# Fitting a nanobody to mycoredoxin

This site on mycoredoxin poses a mixed chemical problem. Aromatic side chains lie among polar groups and stretches of loop backbone, so a binder has to cover nonpolar surface while replacing the hydrogen bonds that polar atoms would otherwise make with water.

Target sequence: MSIASIDTYTPAAGSVTMFSTGWCGYCKRLKSQLDAQGIAYTEVNIEEVDGTAELVASVNGGNQTVPTLIFPDGSTATNPSAREVSERIG

Starting nanobody: EVQLVESGGGVVQPGGSLRLSCAASGFTSRIEPEYWYRQAAGIERELIASISEDGSTNYADSVKGRFTISRDNSENTMYLQMNSLRAEDTGLYYCVKIKEYIDPGPAFSYVWGQGTLVTVSS

All structures and binding outcomes here are computed predictions, not measurements. Residues are numbered sequentially along each chain, without an antibody numbering scheme.

At the start, the binder's CDR1 loop meets target Trp23 and Glu47, while its CDR3 loop also reaches Cys24, Tyr26, Gln64 to Val66, and Asn79. Each trial mutates the best design so far, called the reference, and is compared with it.

## Trial 1: S109T

Binder Ser109, in CDR3, hydrogen bonds to target Thr65. Computed against the reference, S109T is positive for binding and is carried forward.

Threonine keeps that bond, adds one to the backbone of target Gln64, and rests against Thr65. Its extra methyl group probably supplies packing while helping to orient the hydroxyl.

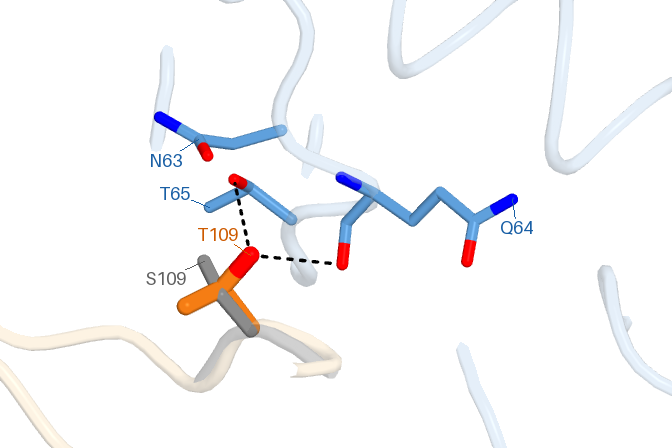
S109T beside target Asn63, Gln64 and Thr65, with the old side chain gray, the new one orange and target residues blue. Each close-up shows one of several predicted models, with close polar atoms joined by dashes; the discussion ignores those that don't recur across predictions.

## Trial 2: I98M

Binder Ile98, in CDR3, lies against target Trp23. The I98M variant is predicted to associate far less readily than the reference, so isoleucine stays.

No reliable bound arrangement emerges. Both side chains are hydrophobic, which suggests that isoleucine's compact, branched shape matters here.

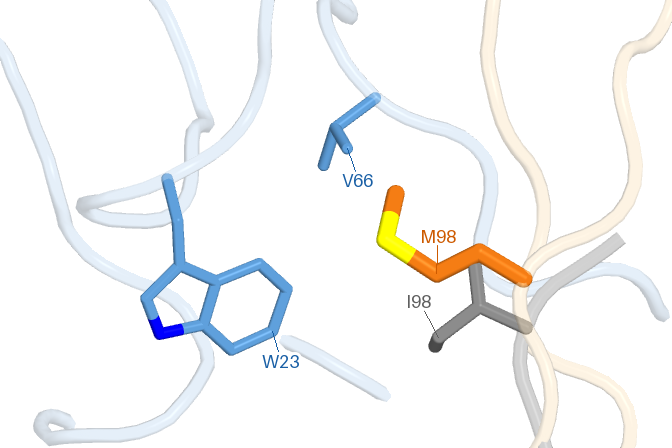
I98M with target Trp23 and Val66.

## Trial 3: G105H

Binder Gly105, in CDR3, has no consistent contact with the target. What is modeled here is G105H, and it appears to enhance binding. The variant becomes the reference.

Histidine settles against target Thr78. The likely benefit is that its ring reaches a strand that glycine, lacking a side chain, leaves uncovered.

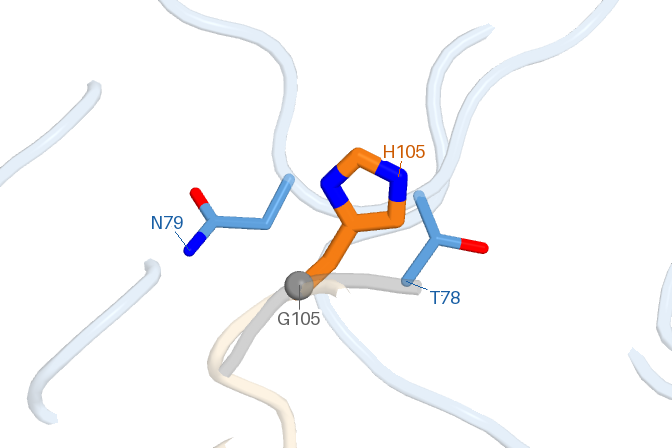
G105H with target Thr78 and Asn79.

## Trial 4: E100D and P106E

In CDR3, Glu100 and Pro106 both lean on target Tyr26. Glu100 also hydrogen bonds to it, and the Pro106 backbone bonds to target Asn79. The computed effect of E100D with P106E is strongly negative for binding, and the reference stands.

The binder cannot be placed with confidence. Aspartate may be too short to reach Tyr26, or the new glutamate may sit poorly beside the ring, but the two effects cannot be separated.

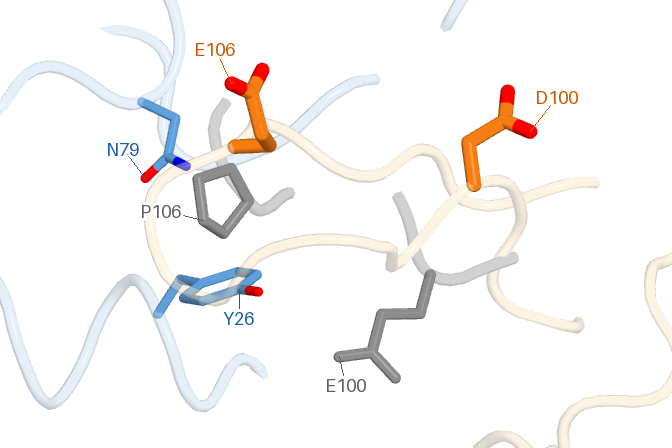
E100D and P106E with target Tyr26 and Asn79.

## Trial 5: I102L

Binder Ile102, in CDR3, only grazes target Tyr26. The I102L variant is expected to associate about as readily as the reference, which is retained.

Leucine makes the same marginal contact. Moving a branch point probably matters little at the edge of an interface.

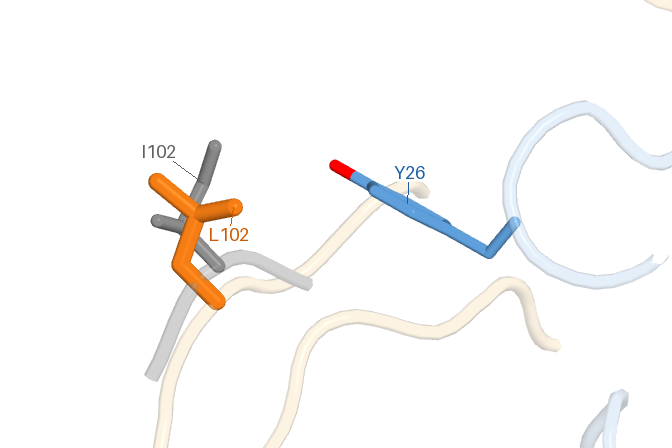
I102L with target Tyr26.

## Trial 6: E32L and D103G

Glu32, in CDR1, brushes target Trp23, while Asp103, in CDR3, has no lasting target contact. Modeled together, E32L and D103G appear to enhance binding, and both join the reference.

Leu32 still only brushes Trp23, and Gly103 finds no partner. Elsewhere, binder His105 trades its packing on target Thr78 for a hydrogen bond to the Asn79 backbone. Altered loop flexibility or the removal of negative charge might help, but the contacts do not single out either mutation.

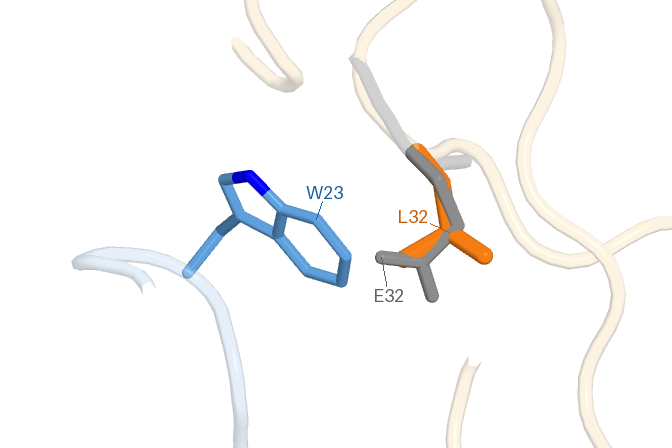
E32L with target Trp23.

## Trial 7: D54G and I102L

Asp54, in CDR2, makes no persistent target contact, and binder Ile102 skims target Tyr26. Computed against the reference, D54G with I102L is essentially flat for binding, and neither is kept.

Gly54 remains unengaged and Leu102 remains peripheral. Removing an acidic residue is apparently no general route to improvement.

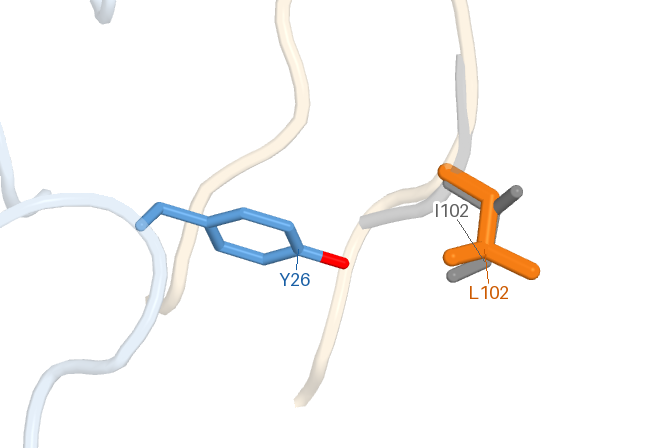
I102L beside target Tyr26.

## Trial 8: F108P and Y110N

In CDR3, Phe108 contacts target Trp23, Cys24 and Tyr26, and pairs backbone to backbone with Val66. Binder Tyr110 now lies against target Trp23, Ile46, Glu47 and Gln64, hydrogen bonding to Glu47 and, through the backbones, to Gln64. The variant carrying F108P and Y110N is predicted to associate far less readily and is set aside.

It yields no trustworthy complex. Both aromatic rings are gone, and proline lacks the amide hydrogen used in backbone pairing, so either mutation could be responsible.

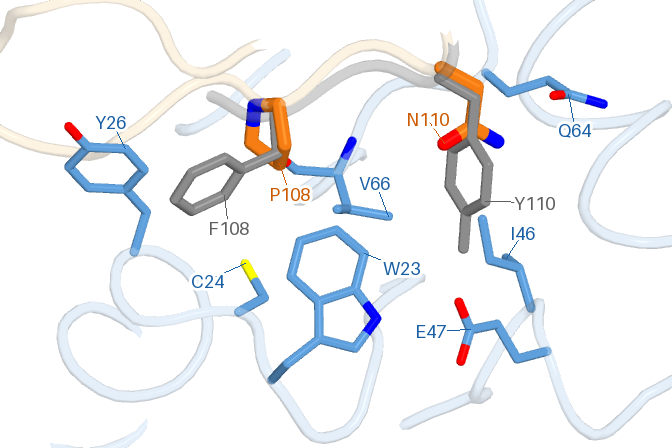
F108P and Y110N laid onto the earlier design's pose, with target Trp23, Cys24, Tyr26, Ile46, Glu47, Gln64 and Val66.

## Trial 9: P33V and Y110S

Pro33, in CDR1, rests on target Trp23, which binder Tyr110 also touches along with Ile46, Glu47 and Gln64. In the model, P33V with Y110S appears to impair binding severely. The reference is unchanged.

The bound position is uncertain. Serine keeps a hydroxyl but probably cannot span the distance that tyrosine does, although losing the proline may also contribute.

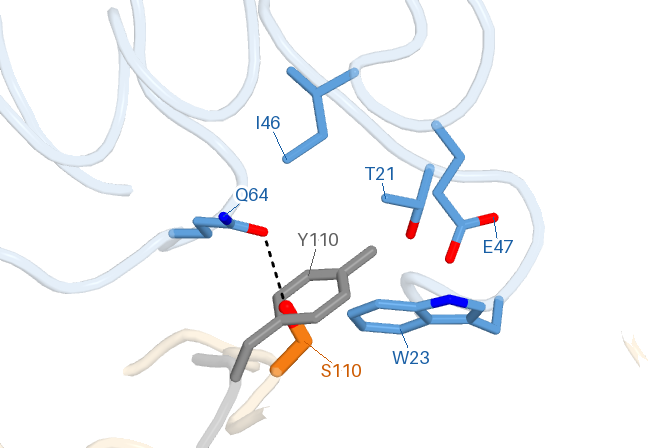
Y110S with target Thr21, Trp23, Ile46, Glu47 and Gln64.

## Trial 10: I102L

Binder Ile102 still sits at the fringe of target Tyr26. Computed alone against the present reference, I102L is about neutral for binding and is not adopted.

Leucine again touches the ring only lightly, which suggests that the target hardly distinguishes these isomers.

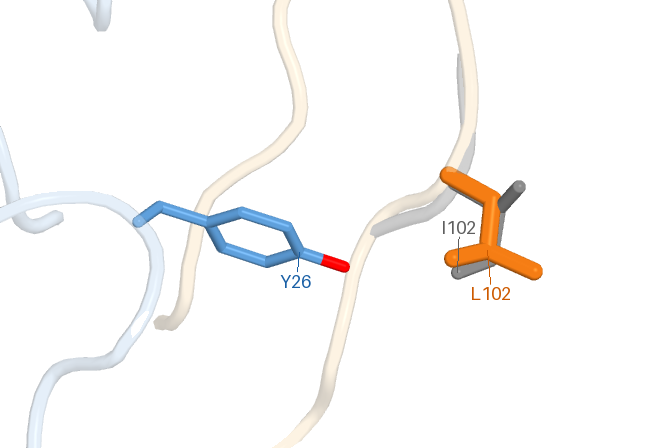
I102L near target Tyr26.

## Trial 11: P33W

Binder Pro33 presents a small, rigid ring to target Trp23. The P33W variant is expected to associate far less readily than the reference, so proline stays.

No dependable placement is found. The bulky indole may crowd this spot, or CDR1 may need the backbone restraint that proline provides.

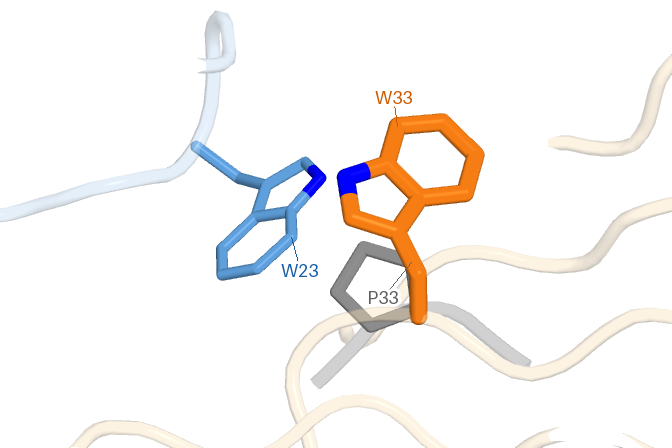
P33W laid onto the earlier design's pose, with target Trp23.

## Trial 12: A107G and Y110S

Ala107, in CDR3, lightly touches target Tyr26, Thr65, Val66, Pro67 and Thr78, while binder Tyr110 spans Trp23, Ile46, Glu47 and Gln64. When A107G and Y110S are modeled together, they appear to impair binding greatly, and both are dropped.

The complex is too uncertain to read contacts from. Tyr110 is a plausible cause, since every variant lacking it fares badly. It is never replaced alone, however, and glycine could also loosen the loop.

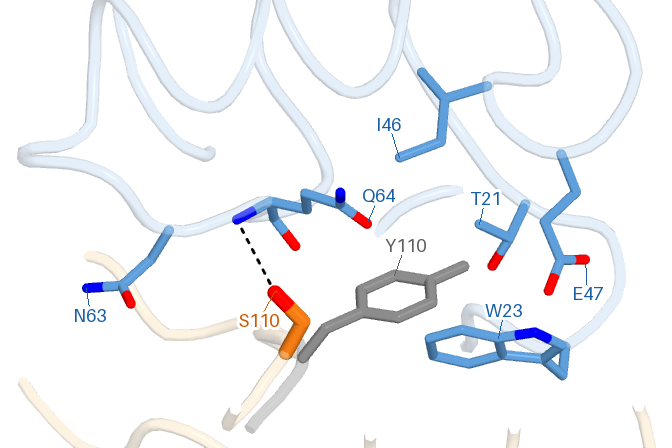
Y110S with target Thr21, Trp23, Ile46, Glu47, Asn63 and Gln64.

## Trial 13: I98M

Binder Ile98 still lies against target Trp23. Computed against the current reference, I98M is strongly negative for binding and is rejected.

This time methionine is seen contacting Trp23, so the contacts alone do not explain the loss. A flexible chain may fit less snugly or cost more to hold still, even when it touches the same partner.

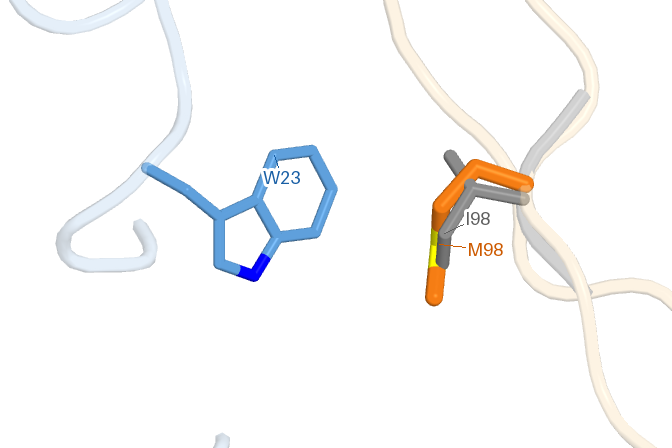
I98M with target Trp23.

## Trial 14: P106S and T109Y

Binder Pro106 leans on target Tyr26 and bonds through its backbone to Asn79. Binder Thr109 rests on target Thr65 and hydrogen bonds to it and to the Gln64 backbone. The variant with P106S and T109Y is predicted to associate about as readily as the reference, which stays in place.

Ser106 preserves proline's contacts. Tyr109 gives up the hydrogen bonds but lies against target Asn63 and Thr65. Broader packing may offset the lost bonds, or the two mutations may offset each other.

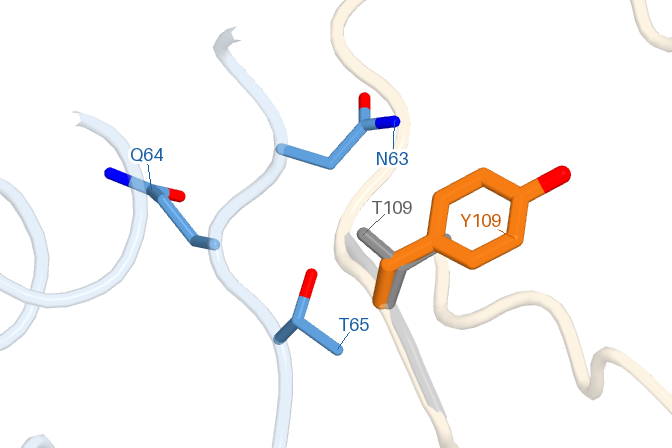
T109Y with target Asn63, Gln64 and Thr65.

## Trial 15: F108Q

Binder Phe108 nestles among target Trp23, Cys24 and Tyr26, its backbone paired with Val66. What is modeled here is F108Q, and it appears to impair binding severely. Phenylalanine is retained.

Glutamine keeps the backbone pairing, touches both target rings and adds a hydrogen bond to the Gly25 backbone, but loses Cys24. Packing also disappears between binder Tyr35, Glu100 and Tyr110 and target Glu47, Tyr26 and Ile46, respectively. The phenyl ring probably seats the wider interface in a way that a new polar bond cannot replace.

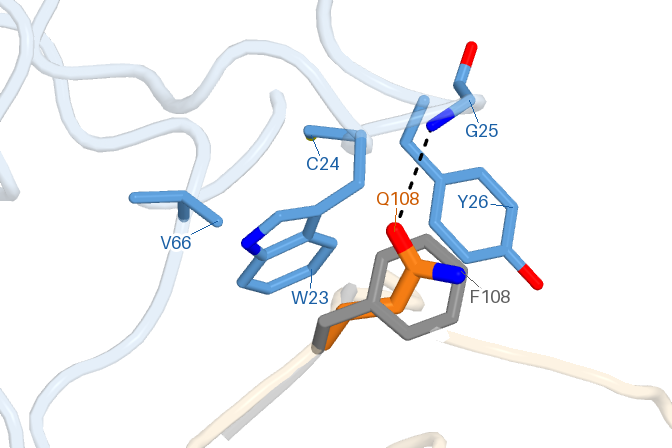
F108Q with target Trp23, Cys24, Gly25, Tyr26 and Val66.

## Trial 16: P33Y

Binder Pro33 sits against target Trp23. The P33Y variant is predicted to associate less readily than the reference and is not kept.

Tyrosine maintains the contact, and binder Leu32 now presses on Trp23 too, so lost contacts do not account for the result. As with tryptophan, added bulk or a less restrained backbone may be the cost.

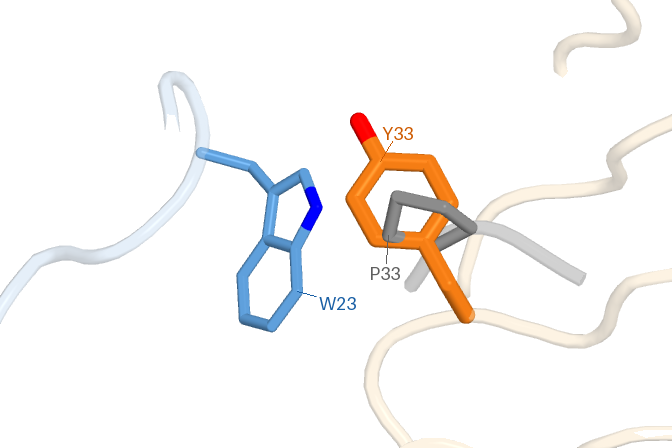
P33Y with target Trp23.

## The resulting design

The best design overall is the one from trial 6, carrying E32L, D103G, G105H and S109T. Its predicted binding is far better than that of the start. The interface is modeled with confidence and includes a hydrogen bond from framework Trp112 to target Gln64.

Final sequence: EVQLVESGGGVVQPGGSLRLSCAASGFTSRILPEYWYRQAAGIERELIASISEDGSTNYADSVKGRFTISRDNSENTMYLQMNSLRAEDTGLYYCVKIKEYIGPHPAFTYVWGQGTLVTVSS

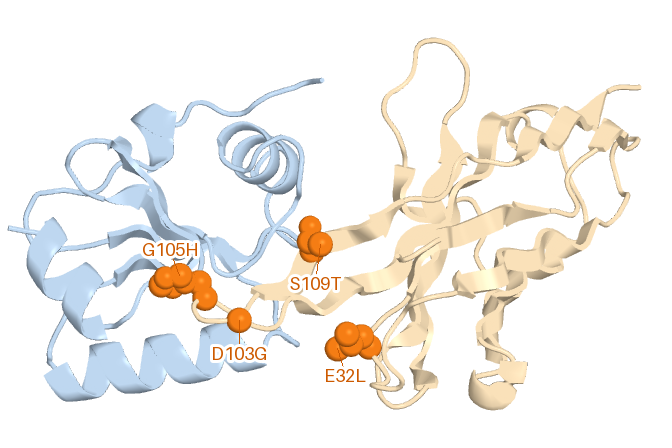
The whole final complex, with the target pale blue, the binder pale orange and side chains that differ from the start as orange spheres.

## What this target wants from a binder

The predictions favor surrounding target Trp23 with well-fitted side chains: compact Pro33, branched Ile98, and aromatic Phe108 and Tyr110. Single mutations support the first three, whereas the evidence for Tyr110 comes from paired changes. Around this core, the favored design hydrogen bonds from Tyr35 to target Trp23 and Glu47 and from Glu100 to target Tyr26, and pairs its CDR3 backbone with target Gln64 and Val66.

At the rim, the predictions prefer threonine to serine at binder position 109, and histidine to glycine at 105, within reach of target Thr78 and Asn79. Leu32 and Gly103 are favored as a pair. Leucine is tolerated at 102, as are Ser106 and Tyr109 together.

The models argue against large aromatics at 33, methionine at 98, glutamine at 108, and Asp100 combined with Glu106. Small polar replacements for Tyr110 are probably best avoided as well.